Designing a nanobody against a DUF4286 domain-containing protein

The target, a DUF4286 domain-containing protein from Sphingomonadaceae: MANYILVVLTNAQPGRDDDFNAWYDDVHLRDVCAVPGILAARRYMAAPIQPAPDGARWRYLAIYEIETDNLQGVMDEMNARAGTDQMFVSDSLDVAGACATVFGAFSEQG

The starting nanobody, numbered sequentially along its chain: QVQLQESGGGLVQPGGSLRLSCAASGFTFSVLYMRWYRQAPGEEREFVAFINSSGSEINYADSVKGRFTISRDNGKNTLYLQMNSLKPEDTAVYFCVAIAYLRRESWGQGTQVTVSS

A model of the two together, with the target as the first chain:
Amino acid sequence: MANYILVVLTNAQPGRDDDFNAWYDDVHLRDVCAVPGILAARRYMAAPIQPAPDGARWRYLAIYEIETDNLQGVMDEMNARAGTDQMFVSDSLDVAGACATVFGAFSEQG
Amino acid sequence: QVQLQESGGGLVQPGGSLRLSCAASGFTFSVLYMRWYRQAPGEEREFVAFINSSGSEINYADSVKGRFTISRDNGKNTLYLQMNSLKPEDTAVYFCVAIAYLRRESWGQGTQVTVSS
């Protein structure tokens, strides 16, 4: 078994943050974690203070923890479900601006 | 942005065969998850088949299992649908579709398949 995280950076469509967060918290986290190999999720919101004065490009972050010996199989299943009844995607998501990337454990600080 | 172009549709008699093609450009085809959908007049779009990026996982709608075969050639950036034993109820516009998690869906323009005597 190897450990990965799926990092998801998103914004809601203008004026749709309440709908977006309701969908994300009540529906989407559950649907993504239902994919075998995706174990848990945590959500964060961009802080008002950032290291650079131009601010944050995404207001919302979700981090999913993945444990698998077949990462391709986890990704295949997630992509087969996306946009279907098994993983409804709300129109409150700014999908054009979304960024989703998987990272594997690489280095640690003790 | 993925651009998709279907071809190979046409008029065919019941029991006949057609092979649809979908040429992809504007993105790396070999990482795309691909589907065929169809839409008959007055109906909603209906799932037909799914193939993962490598071609190792494939799924079909029950109505086409055993008759249709989805495949891909990543070297030619092309998705295929082989349709055998065609029936009048297969008459529809067929779309190739790239759908992935948190990616903008990309739909082709569609190609008409008509099954009638």

All structures and outcomes here are computed predictions, with nothing measured in an assay.

Where does a design with R35->K and R103->Y land relative to the starting sequence? Below it, by prediction. The binder's R35, in CDR1, hydrogen-bonds to the backbone of target N79 and A80, while R103, in CDR3, only grazes target V95. The variant has no reliable pose. Lysine may be too short to keep those bonds, but either replacement could be responsible. The start remains the parent sequence, our best so far.

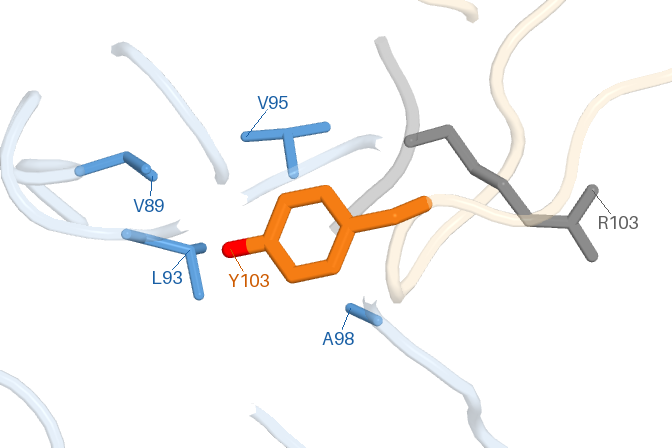
R103->Y near target V89, L93 and V95, with the old side chain gray, the new one orange and target residues blue. The close-ups each come from a single predicted structure, whose polar contacts are dashed; only those that persist from model to model count as bonds in the text.

Would Y101->F with L102->A, both in CDR3, help or hurt the predicted interaction? Hurt. The binder's Y101 hydrogen-bonds to target H28, packs against H28, V32, M78, A82, M87 and A100, and bonds through its backbone to N79. Its neighbor L102 brushes a nonpolar patch including target V8 and L93. Phenylalanine lacks the hydroxyl and alanine has little reach, so both could contribute to the unsettled pose.

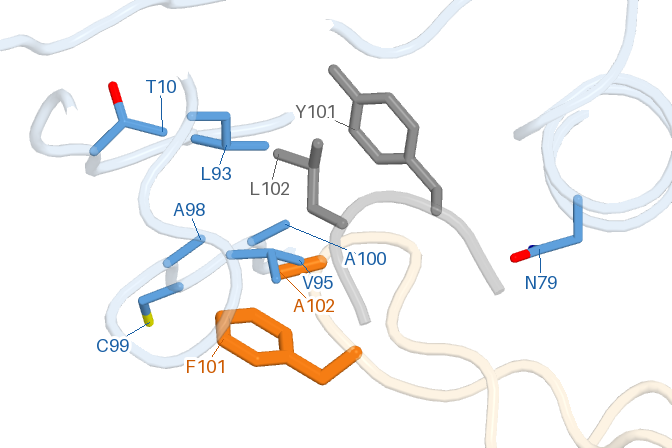
Y101->F and L102->A, overlaid on the parent's pose, near target N79, L93 and V95.

Is predicted binding diminished with Y33->M and Y101->F? Yes, diminished. The binder's Y33, in CDR1, hydrogen-bonds to target Q72 and D76 and rests against D76 and N79. Methionine is a poor partner for such polar groups. With both tyrosine hydroxyls gone, no dependable pose emerges, and we cannot divide the blame.

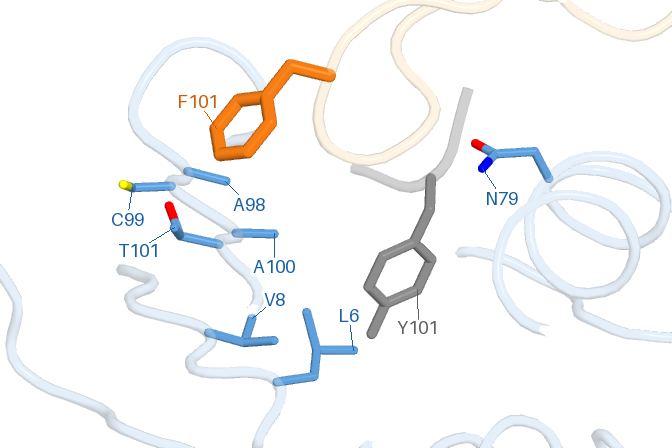
Y101->F, overlaid on the parent's pose, near target L6, V8 and N79.

Do I99->F and Y101->L reduce the binder's affinity? Yes, modelled affinity seems to decrease, and the pose is uncertain. The binder's I99, in CDR3, only skims target N79 and A82. Leucine at 101 stays nonpolar but gives up both ring and hydroxyl, a plausible cause, although the added bulk at 99 may also matter.

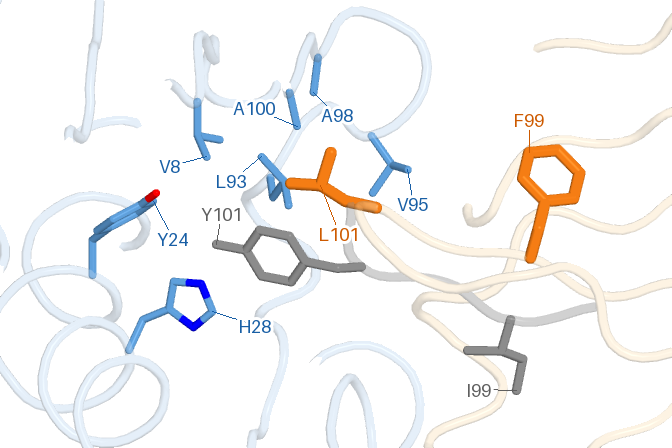
Y101->L and I99->F near target V8, Y24 and H28.

What should we expect of Y101->M alone? Binding is likely impaired relative to the parent sequence. Here a single replacement is enough to leave the model unsure of the pose. Methionine could suit the greasy surroundings of target V32, M78 and M87, so the loss suggests that this site also wants tyrosine's shape, its bond to H28, or both.

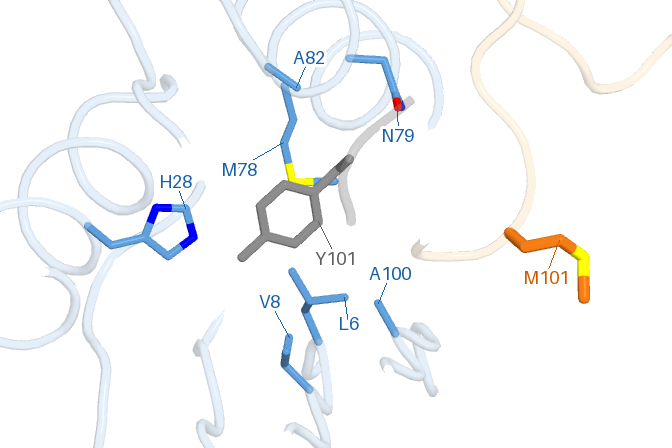
Y101->M, overlaid on the parent's pose, near target H28, M78 and A82.

Would I99->A with Y101->F improve our hit? No, it is a predicted setback, without a trustworthy pose. Alanine trims a side chain that had little contact, while phenylalanine keeps the ring but cannot bond to target H28. Suspicion falls on the hydroxyl, though Y101->F has not appeared alone.

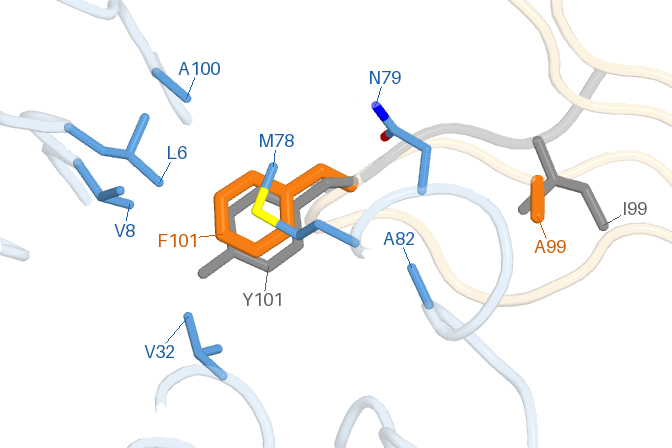
Y101->F and I99->A near target V32, M78 and N79.

Where does Y101->F with R104->Y land against the parent sequence? Below it in the computed ranking. The binder's R104, in CDR3, makes only glancing contact with target V95, and tyrosine removes its charge. The pose is again unresolved, and the missing hydroxyl at 101 is the recurring feature.

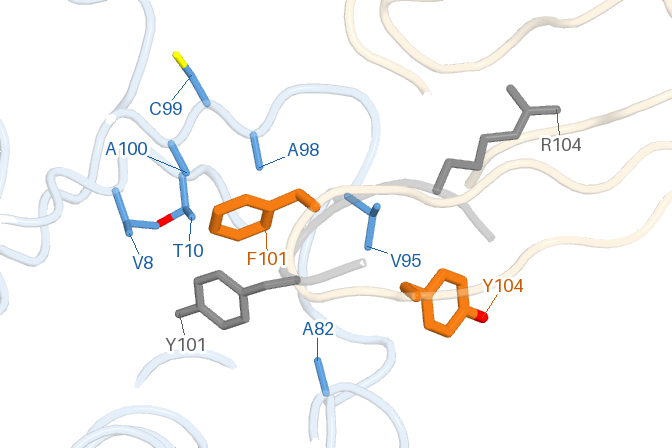
Y101->F and R104->Y near target V8, V95 and A98.

Would the binder's A100->G help or hurt? Hurt, the prediction says. This CDR3 alanine hardly meets target N79, so contacts do little to explain why the pose becomes doubtful. Perhaps glycine loosens the loop right beside Y101.

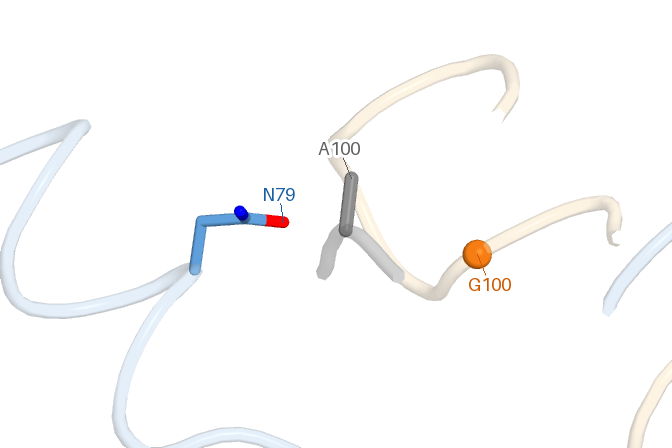
A100->G beside target N79.

Is modelled binding diminished with Y33->E and R35->K? Yes, and no convincing pose remains. Glutamate puts a negative charge where tyrosine bonded to the acidic target D76, and lysine may miss arginine's bonds to the backbone of N79 and A80. Either could be costly.

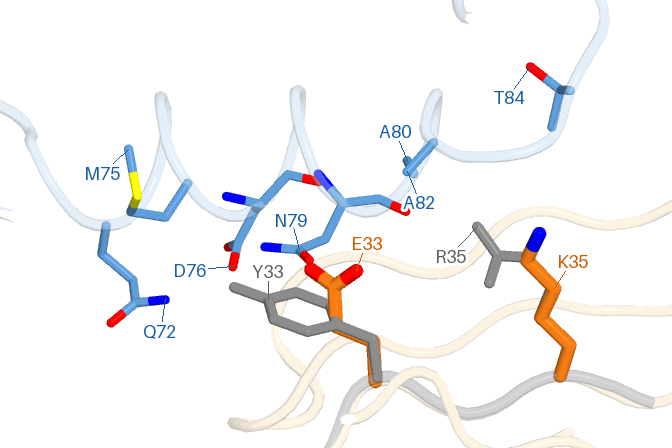
Y33->E and R35->K, overlaid on the parent's pose, near target Q72, D76, N79 and A80.

Do F50->I and A100->W reduce the binder's affinity? No, predicted affinity seems to increase. The binder's F50, in CDR2, lay against target A80, whereas isoleucine keeps no lasting contact. Tryptophan only brushes target N79 and A82.

The larger changes occur elsewhere. The binder's V31 backbone now bonds to target Q72, and its S53 to D76. Its Y33 gains packing on A80 but loses its bonds to Q72 and D76 and its packing on N79. The gain may come from this reseating, and neither replacement can claim it alone. This design becomes the parent sequence.

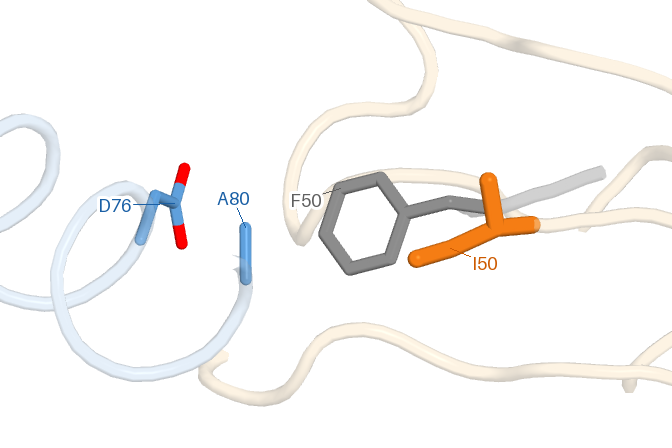
F50->I near target D76 and A80.

What is the expected outcome of I99->P with R103->G? Binding is likely much improved. Proline gives up isoleucine's faint contact with target N79 and A82. R103 had come to lie against target G83 and V89, while glycine just grazes V89 and V95.

Meanwhile, in CDR1, the binder's T28 gains a hydrogen bond and packing with target D76. V31 trades its bond to Q72 for packing on D76, and Y33 leaves D76 and A80. Proline restricts a backbone and glycine permits unusual turns, so together they may reshape CDR3 and let the binder settle differently. Both carry forward.

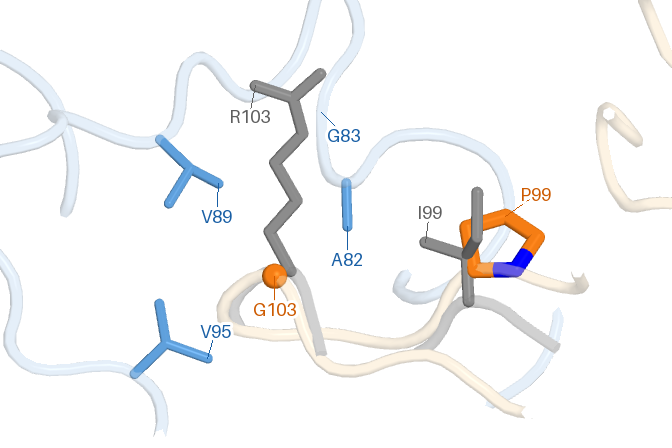
R103->G and I99->P near target A82, G83, V89 and V95.

Would swapping the parent sequence for the R104->K variant improve our hit? Yes, a predicted improvement. Arginine by now bonds to the backbone of target V95 and A98. Lysine keeps those bonds, adds one to the A96 backbone, and packs against V95 and A98. Its compact charged tip probably fits among these carbonyls better than arginine's broad one. K104 joins the parent sequence.

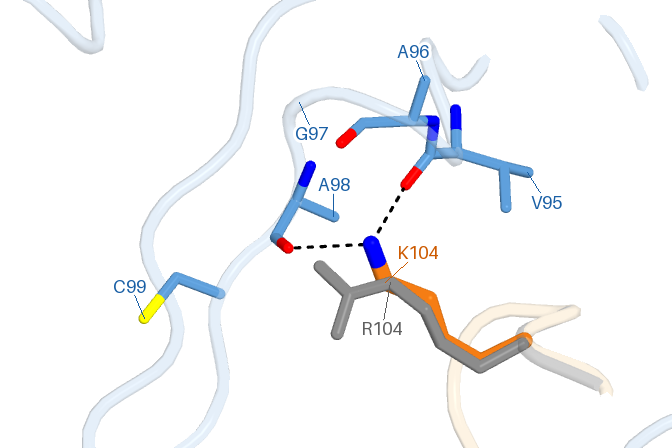
R104->K beside target V95, A96 and A98.

Where does T28->V with K104->R land? Far below the parent sequence, by prediction, with no reliable pose. Valine matches threonine's size but lacks the hydroxyl for bonding to target D76. Arginine undoes the previous gain, yet it supported a pose before, which suggests that losing T28 adds to the damage.

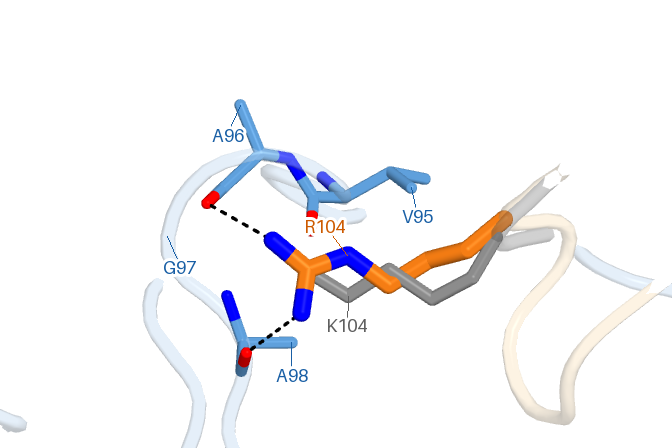
K104->R beside target V95, A96 and A98.

Would Y33->V with L102->F help or hurt? Hurt, and greatly in the model. The binder's Y33 now bonds to the backbone of target A82 and rests on T84, while L102 packs against target V8 and L93. Valine cannot supply that side-chain bond, and phenylalanine may crowd the patch. The pose is uncertain, and this pair cannot tell us which matters more.

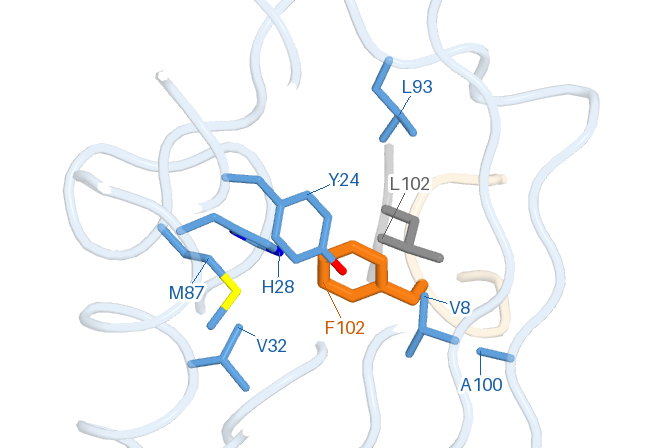
L102->F near target V8, Y24 and L93.

Is predicted binding diminished with W100->A and K104->R? Yes, sharply, with no settled pose. The binder's W100 now packs against target N79, a contact alanine is probably too small to keep. We know arginine is the less favored residue at 104, so both reversions may contribute.

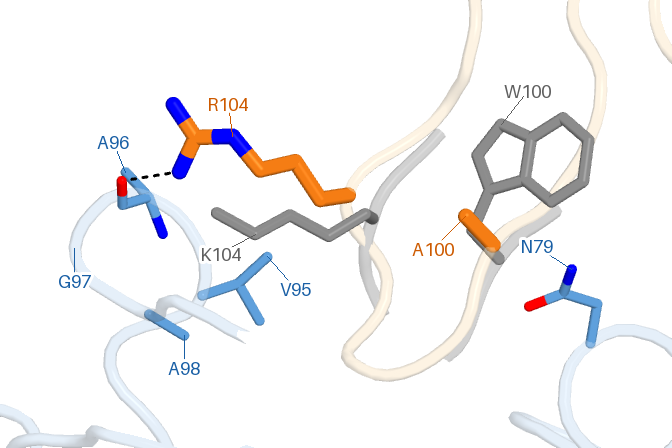
K104->R and W100->A near target N79, V95 and A98.

Does L102->F alone reduce affinity? Yes, computed affinity seems to fall steeply, and the pose cannot be trusted. The patch at target V8 and L93 apparently suits branched leucine better than a larger, flat ring. This replacement could by itself explain the earlier loss alongside Y33->V, leaving the effect of that valine unknown.

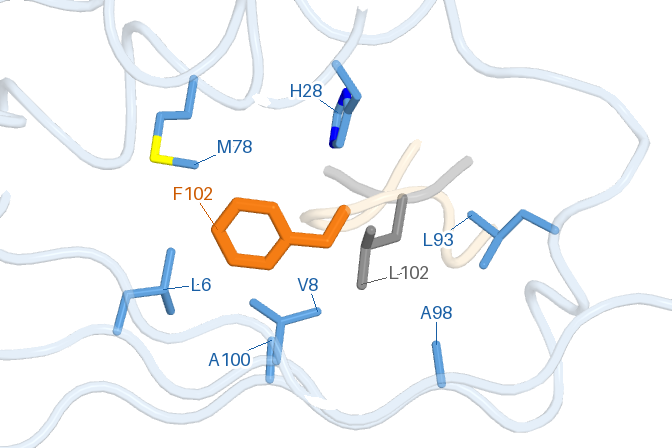
L102->F near target V8, L93 and A98.

The best design overall carries F50->I, I99->P, A100->W, R103->G and R104->K. It is predicted to bind far better than the start, with a confidently modelled interface.

Its sequence: QVQLQESGGGLVQPGGSLRLSCAASGFTFSVLYMRWYRQAPGEEREFVAIINSSGSEINYADSVKGRFTISRDNGKNTLYLQMNSLKPEDTAVYFCVAPWYLGKESWGQGTQVTVSS

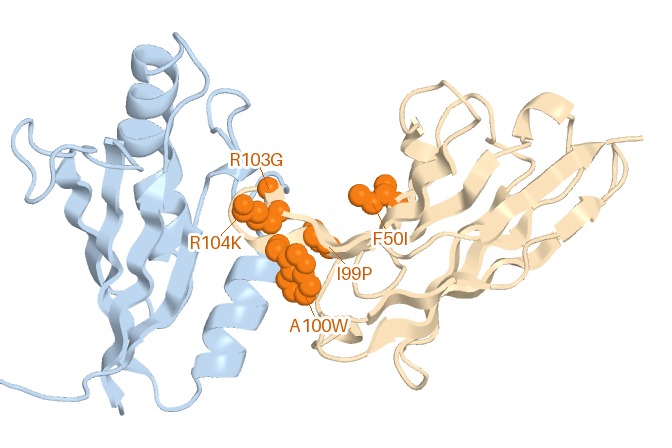
The final complex, with the target pale blue, the binder pale orange and side chains that differ from the start as orange spheres.

So what does this target want? The predictions favor a binder centered on CDR3: tyrosine at 101 to bond with target H28 and pack among V32, M78 and M87, leucine at 102 against V8 and L93, and lysine at 104 for the backbone of V95, A96 and A98. Evidence from paired replacements also favors bulky tryptophan at 100 against target N79, with proline at 99 and glycine at 103 perhaps shaping the loop.

In CDR1, the preferred design offers a small hydroxyl side chain, T28, to target D76, nonpolar V31 and L32 to D76 and N79, and Y33 to the A82 backbone and T84. The predictions argue against replacing the binder's Y101 with a nonpolar residue, putting glycine at 100 or phenylalanine at 102, or returning to arginine at 104.